User: A histidine leads into a short, mostly polar loop on the target, the ribosome-associated translation inhibitor RaiA. How does this 90-residue minibinder meet that site?

Target: MAVRINSRHTKLSDKTKDHIENACAKLDHFFDGIIDCEVVLERRKKHGTAVEIIVKVPHQTLVGRAESEDDNLFKSIDDAGDRVGTQLKKYHDKLVEHR

Starting binder: SNYEYDISEEEFEKYLELAKKGDFKKLKRLLKSDDDIYEFLYMLLDRGFDDEVVKFVGSFSKKEALKIIKKMNGFLDDSVIEKIIEILNQ

This is the structural model for those sequences.
Amino acid sequence: MAVRINSRHTKLSDKTKDHIENACAKLDHFFDGIIDCEVVLERRKKHGTAVEIIVKVPHQTLVGRAESEDDNLFKSIDDAGDRVGTQLKKYHDKLVEHR
Amino acid sequence: SNYEYDISEEEFEKYLELAKKGDFKKLKRLLKSDDDIYEFLYMLLDRGFDDEVVKFVGSFSKKEALKIIKKMNGFLDDSVIEKIIEILNQ
């Protein structure tokens, strides 16, 4: 699955880009029909970094969001991934139930 | 949240010139708060002034420099961190 990374008002380290790609790769575990994955990071002036993981599946767009103070960026990425992962599991469960 | 920096382009150019000269005492006086210091550091990174980031962070005490590195975790490449640590261990 290809991941598009959009970082606004910030430069990301190579390790962070790798971490994002790994976190998004885990989402295939919940549903193997993901159409698109985009990660948007925005440096907040006084509140760390906001992370959105935006996942497109058939007929829906799912979004996991996280923000942390003191720039614990890796945790924010993981938390956003967990949140969209929960939505993916619910989406998959509903899809299986109604077949 | 706002994508506009509080530091103006004119102020940034002034601070950048001070960082290039190594006049960090004056630079720290003009950057009146920790928020302004971090904003300047992020602007330097975004604009490709990694050497100035190294020198400026390296001008702090070891304790303060390590706090800055920790707070900026995920934004500093390993090569930048290594150069800062080299200065701090002199």

Advisor: The structures and the changes in binding described here all come from computation, not measurement. Binder Y3 lies against that histidine, target H9, while binder F75 nestles among target T10, L12 and L73. Around them, binder D6, D50 and D78 form salt bridges with target K45, K11 and K15, respectively. Each step is compared with the baseline, the best design so far.

User: What happens with L to M at position 76 and D to R at position 77?

Advisor: In this binder loop, L76 grazes target S13, while D77 rests on S13 and hydrogen-bonds to the target D14 backbone. The pair comes out far behind in the prediction. No reliable pose emerges, so contacts cannot explain the loss.

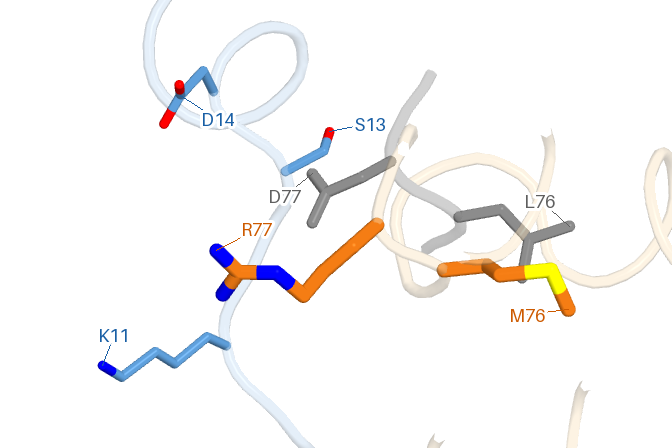
D to R at position 77 and L to M at position 76 near target K11, S13 and D14, with old side chains gray, new ones orange and target residues blue. Here and below, any dashes link polar atoms that lie close in one sampled model; a bond that most other predictions lack is treated as absent in the text.

User: And Y to I at position 3 with D to Q at position 78?

Advisor: Binder Y3 touches target H9, and binder D78 pairs with target K15. Predicted affinity falls. The pose is uncertain, though glutamine lacks the charge for that salt bridge, which may contribute.

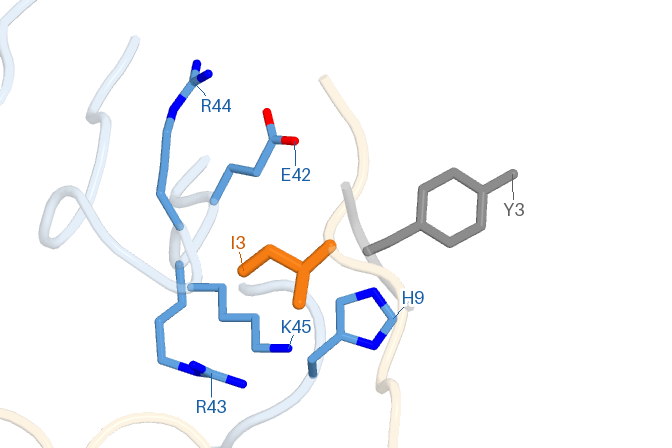
Y to I at position 3, with target H9 and E42 through K45.

User: What about E to P at position 4 and Y to R at position 38?

Advisor: Binder E4, in a loop, only brushes target K45, and binder Y38, in helix 3, has no steady contact. This design outperforms the baseline in silico, and both substitutions are kept. Binder P4 now lies against target H9 and binder R38 forms a salt bridge with target D70, while binder Y3 and K71 lose their packing on those residues. Proline may stiffen the loop and arginine complements an acid, but their effects cannot be separated.

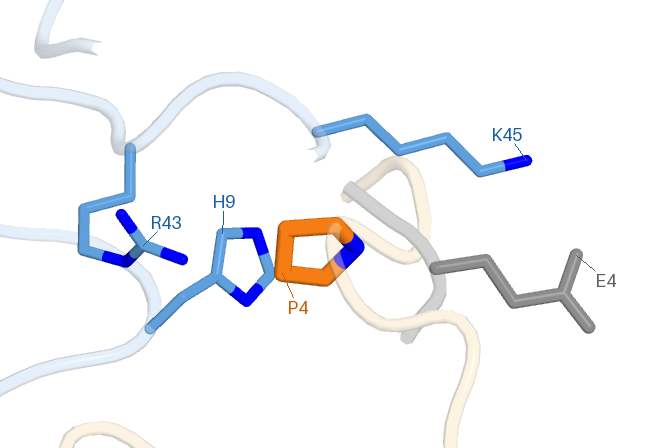
E to P at position 4 near target H9, R43 and K45, with the old binder overlaid on the new pose.

User: What does Y to H at position 42 do?

Advisor: Binder Y42, in helix 3, leans on target R43. The substitution is predicted to improve binding greatly and joins the baseline. Histidine still touches R43, and also contacts and hydrogen-bonds to target T10 and D70. Its compact ring, with two nitrogens, probably suits bridging these two target loops. Binder F75 also trades contact with R43 for D70, and binder D6 loses its salt bridge.

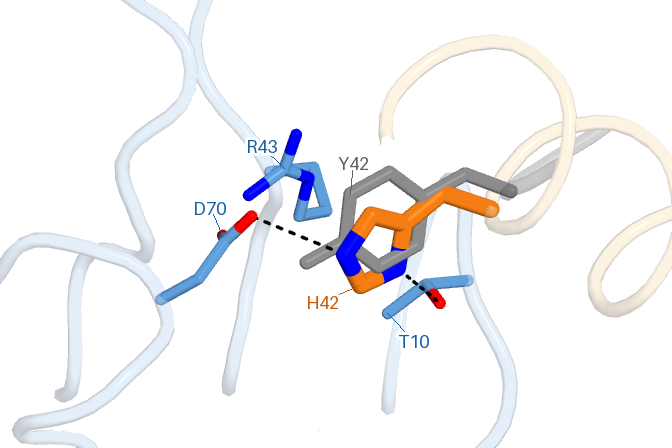
Y to H at position 42 among target T10, R43 and D70.

User: How about L to M at position 45 and L to H at position 76?

Advisor: Binder L45, in helix 3, skims target T10 and K11, and binder L76 hardly reaches target S13. Predicted affinity falls sharply. There is no dependable pose to interpret, although these leucines might support the binder's own fold.

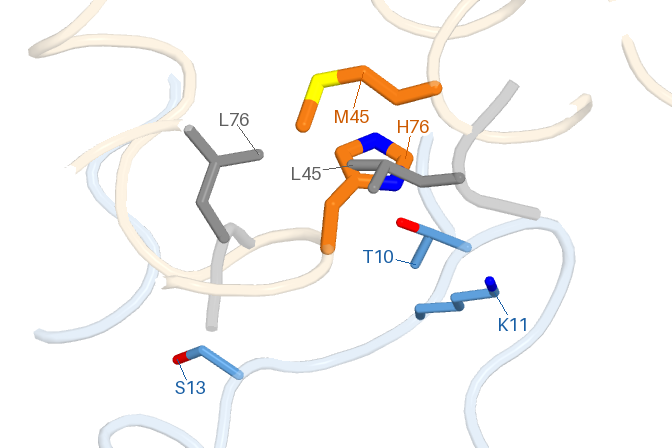
L to H at position 76 and L to M at position 45, near target T10, K11 and S13.

User: What follows from F to Y at position 75 and D to L at position 77?

Advisor: Binder F75, in helix 5, contacts target T10, L12, D70 and L73, while binder D77 holds the target D14 backbone. The variant underperforms badly in silico. Tyrosine hydrogen-bonds to target T49 and D70 but leaves L12, and leucine loses the backbone bond. The new polar contacts apparently cannot offset these losses.

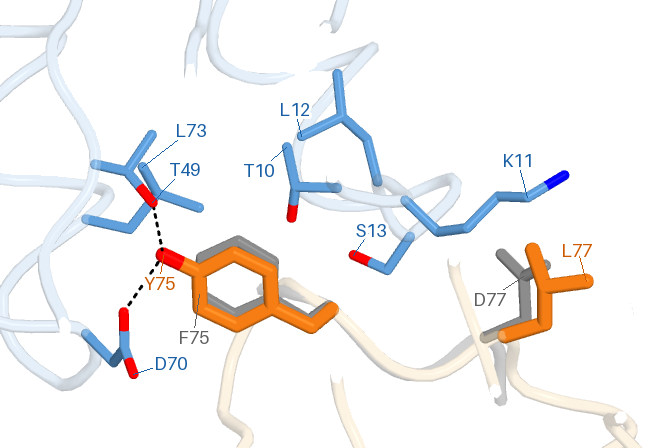
F to Y at position 75 and D to L at position 77, with target L12, T49, D70 and L73.

User: And D to N at position 46 with F to M at position 75?

Advisor: Binder D46, in helix 3, touches target H9 and bonds to the target T10 backbone, while binder F75 occupies its pocket. Together the substitutions are predicted to impair binding severely. Asparagine preserves the aspartate's contacts, whereas methionine abandons the pocket for target K11, making the missing ring the likelier cause.

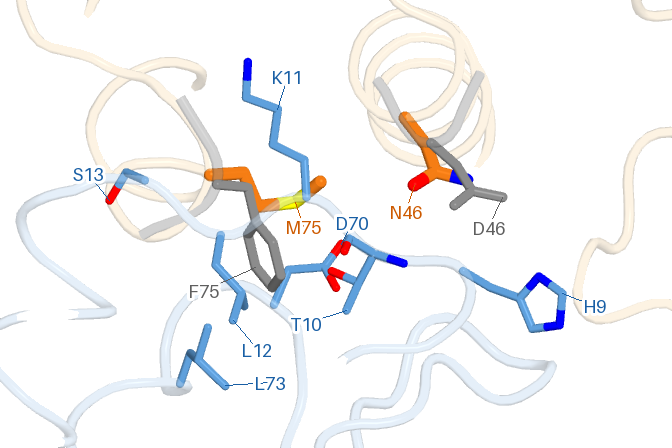
F to M at position 75 and D to N at position 46, with target H9 through S13 and L73.

User: What of F to H at position 75 and D to E at position 77?

Advisor: Binder F75 reaches target L12 and L73, and binder D77 meets target S13 and D14. This step comes out far behind in the prediction. Glutamate keeps the aspartate's contacts, but histidine gives up L12 and hydrogen-bonds to target T10 and the backbones of K11 and D71. Binder H42 loses its bonds to target T10 and D70, suggesting that a polar ring here disrupts the neighboring network.

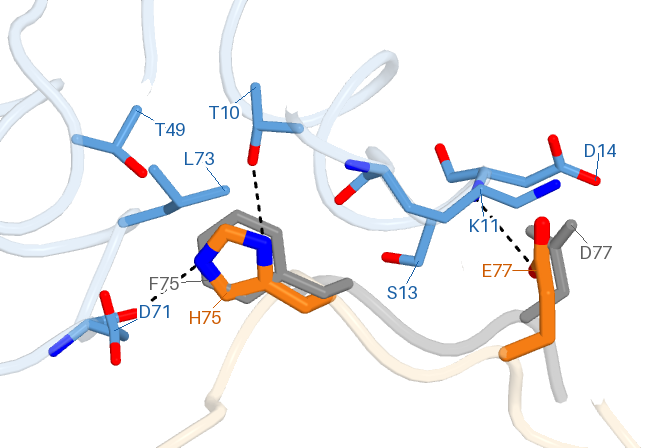
F to H at position 75 and D to E at position 77, with target T10, K11, D14 and D71.

User: How do H to Y at position 42 and D to E at position 46 fare?

Advisor: Binder H42 and D46 both hydrogen-bond to target T10. With the pair replaced, predicted affinity falls. Tyrosine still reaches target R43 and D70, and glutamate target H9, but neither holds T10. Both may be too long to fit against it.

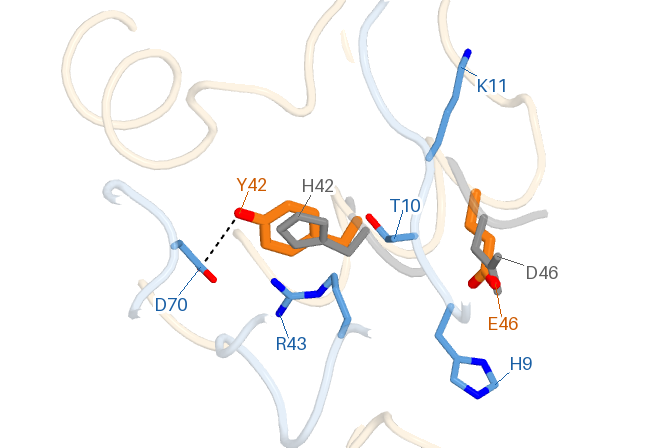
H to Y at position 42 and D to E at position 46, with target H9, T10, R43 and D70.

User: What about Y to D at position 3 and G to A at position 74?

Advisor: Binder Y3 now only grazes target K45, while binder G74, in helix 5, bonds through its backbone to target S13 and T16. The design comes out ahead in the prediction and becomes the baseline. Alanine keeps those bonds and adds contact with target L73 and F74, while the aspartate stays peripheral. Binder D6 regains its salt bridge, and binder H42 adds a hydrogen bond to target R43. The methyl group plausibly fills a hydrophobic gap and steadies the helix, though neither substitution is tested alone.

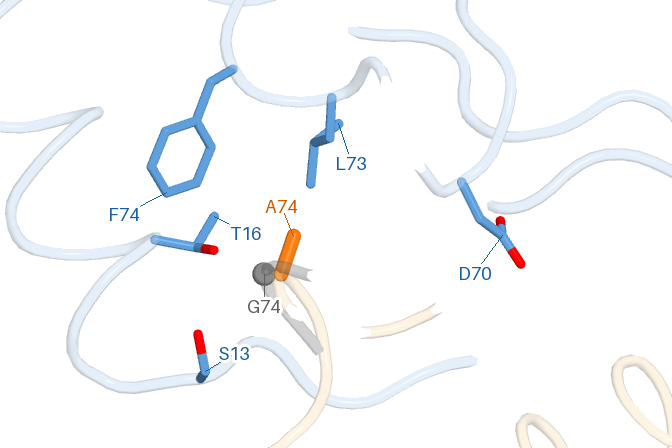
G to A at position 74, with target S13, T16, L73 and F74.

User: And F to L at position 75?

Advisor: Binder F75 spans target T10, L12, D70 and L73. This single substitution is predicted to impair binding greatly. Leucine contacts only target D71, and binder H42 loses its hold on T10. Hydrophobicity alone seems insufficient without the ring's size and flat shape.

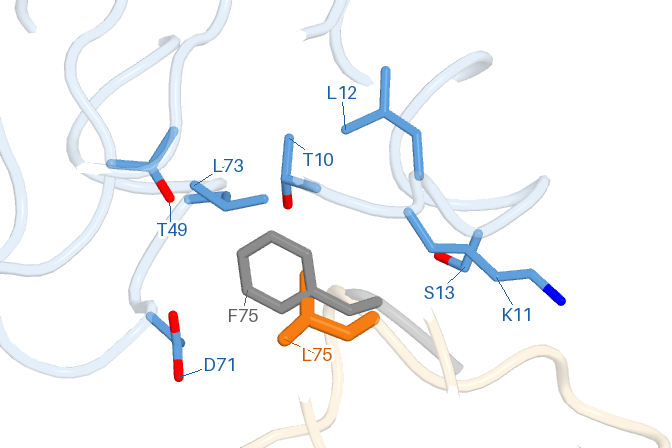
F to L at position 75, with target T10, L12, D71 and L73.

User: What comes of D to S at position 6 and E to D at position 39?

Advisor: Binder D6, in a loop, pairs with target K45, and binder E39, in helix 3, brushes target R43. Predicted affinity is about level, so the baseline stays. Serine loses the K45 salt bridge while aspartate gains one with R43. These may cancel, or both may matter little.

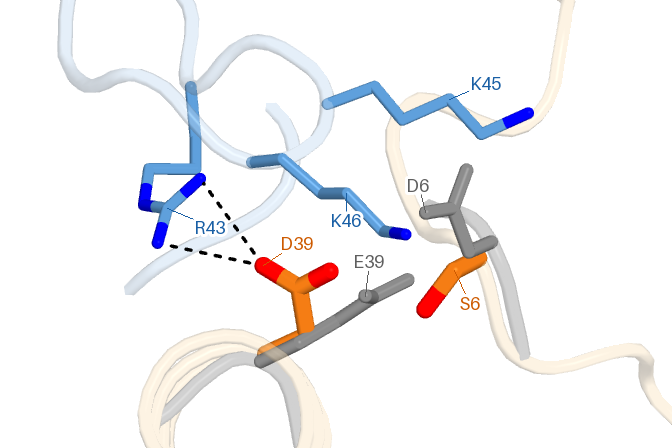
D to S at position 6 and E to D at position 39, with target R43, K45 and K46.

User: How about H to S at position 42 with A to R at position 74?

Advisor: Binder H42 links target T10, R43 and D70, and binder A74 sits against target L73 and F74. The pair underperforms the baseline by a wide margin in silico. Serine scarcely reaches R43 and D70. Arginine retains the hydrophobic contacts but loses the bond between its backbone and that of target S13. The missing histidine network probably matters, though arginine's bulk may too.

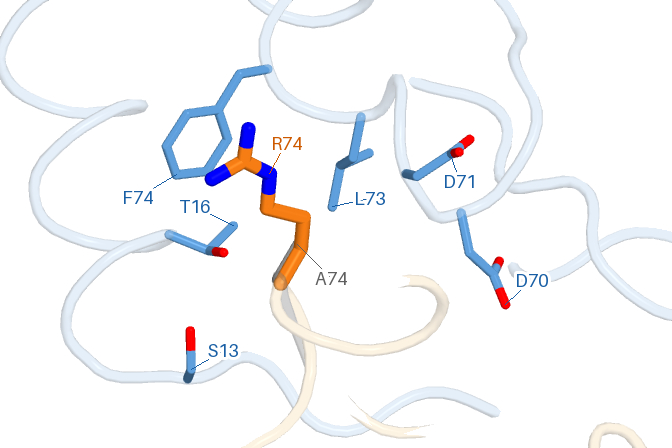
A to R at position 74, with target S13, T16, L73 and F74.

User: What does D to T at position 46 do?

Advisor: Binder D46 touches target H9 and T10, bonding to the latter's backbone. The prediction is essentially unchanged, and the substitution is not kept. Threonine contacts only H9, and a few packing contacts elsewhere disappear, so that backbone bond appears dispensable.

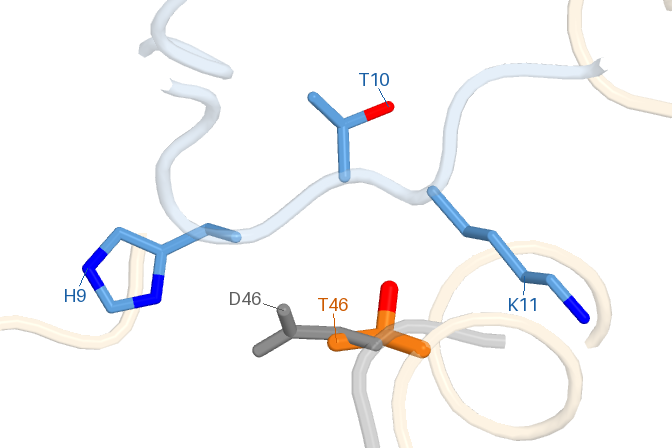
D to T at position 46, with target H9, T10 and K11.

User: And H to S at position 42 with L to Y at position 76?

Advisor: Binder H42 bonds to target T10, R43 and D70, and the backbone of binder L76 now bonds to target K15. Predicted affinity falls steeply. Without a trustworthy pose the cause is unresolved, though serine is presumably too short to replace histidine.

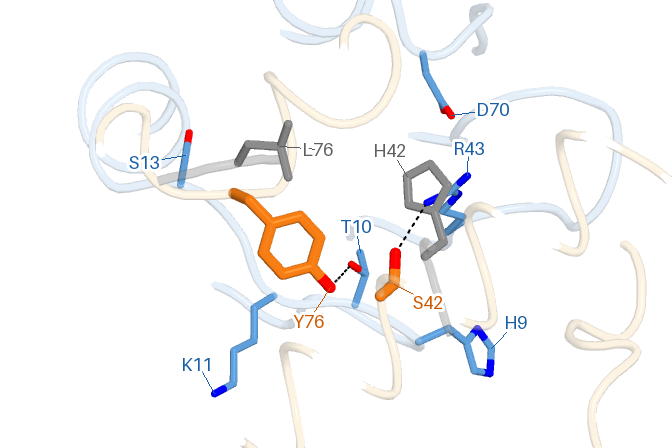
H to S at position 42 and L to Y at position 76, with target T10, S13, R43 and D70.

User: What about D to Y at position 3 and H to F at position 42?

Advisor: Binder D3 skims target K45, while binder H42 holds its polar network. The variant comes out behind in the prediction. Tyrosine remains marginal, and phenylalanine rests on target R43 and D70 but misses T10 and makes no hydrogen bonds. Binder P4, Y5 and D6 also lose contacts. A ring at position 42 probably needs well-placed polar atoms.

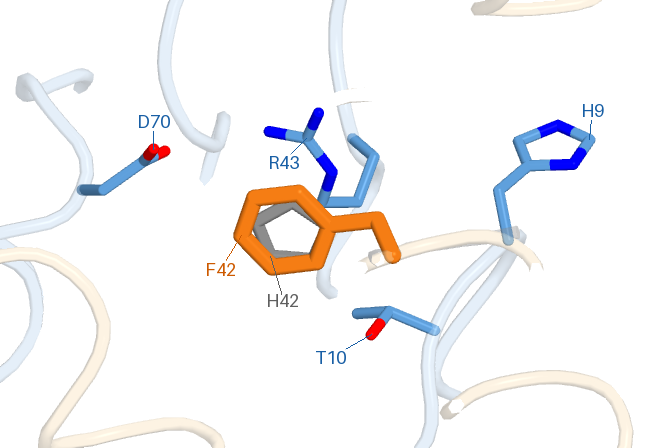
H to F at position 42, with target H9, T10, R43 and D70.

User: How does D to T at position 77 fare?

Advisor: Binder D77 now forms a salt bridge with target K11, touches target S13 and bonds to the target D14 backbone, despite the like charge nearby. The substitution underperforms in silico. Threonine only brushes K11 and S13, and binder N73, L76 and D78 lose their bonds to target K15. Aspartate's anchoring seems to outweigh any repulsion.

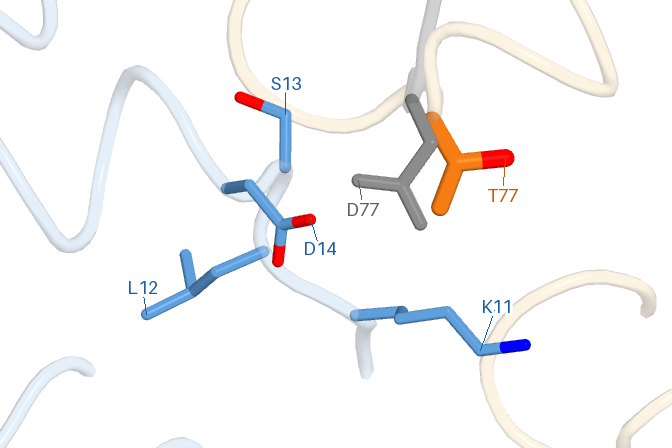
D to T at position 77, with target K11 through D14.

User: Which design is best overall?

Advisor: It combines Y to D at position 3, E to P at position 4, Y to R at position 38, Y to H at position 42 and G to A at position 74. It far outperforms the start in silico, with a confidently modelled interface.

Final binder: SNDPYDISEEEFEKYLELAKKGDFKKLKRLLKSDDDIREFLHMLLDRGFDDEVVKFVGSFSKKEALKIIKKMNAFLDDSVIEKIIEILNQ

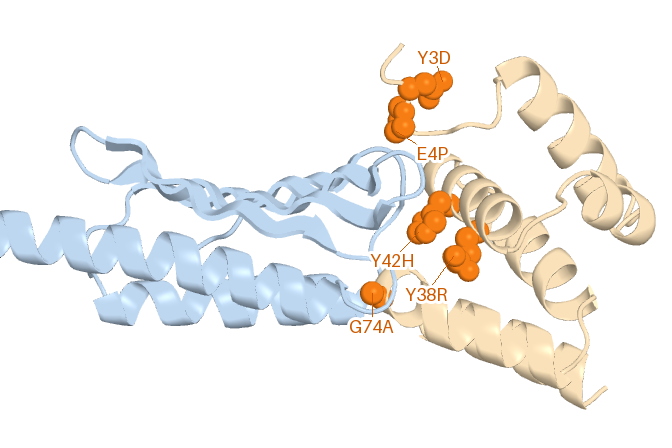
The whole final complex, with the target pale blue, the binder pale orange and side chains that differ from the start as orange spheres.

User: What does this target want from a binder?

Advisor: The predictions favor phenylalanine at binder position 75, against target T10, L12 and L73, and histidine at position 42, bridging target T10, R43 and D70. They also favor aspartate at position 77, holding the target D14 backbone. Single substitutions support all three.

Alanine at binder position 74, beside target L73 and F74, and proline at position 4, against target H9, look useful, but each arrives with a partner substitution. Binder positions 6, 39 and 46 appear to have some latitude among small polar or acidic side chains.

The predictions argue against tyrosine, histidine, methionine or leucine at position 75, against serine or larger rings at position 42, and against removing the acid at position 77. Binder L76 is also best retained, since every variant replacing it falls far behind, although always alongside another substitution.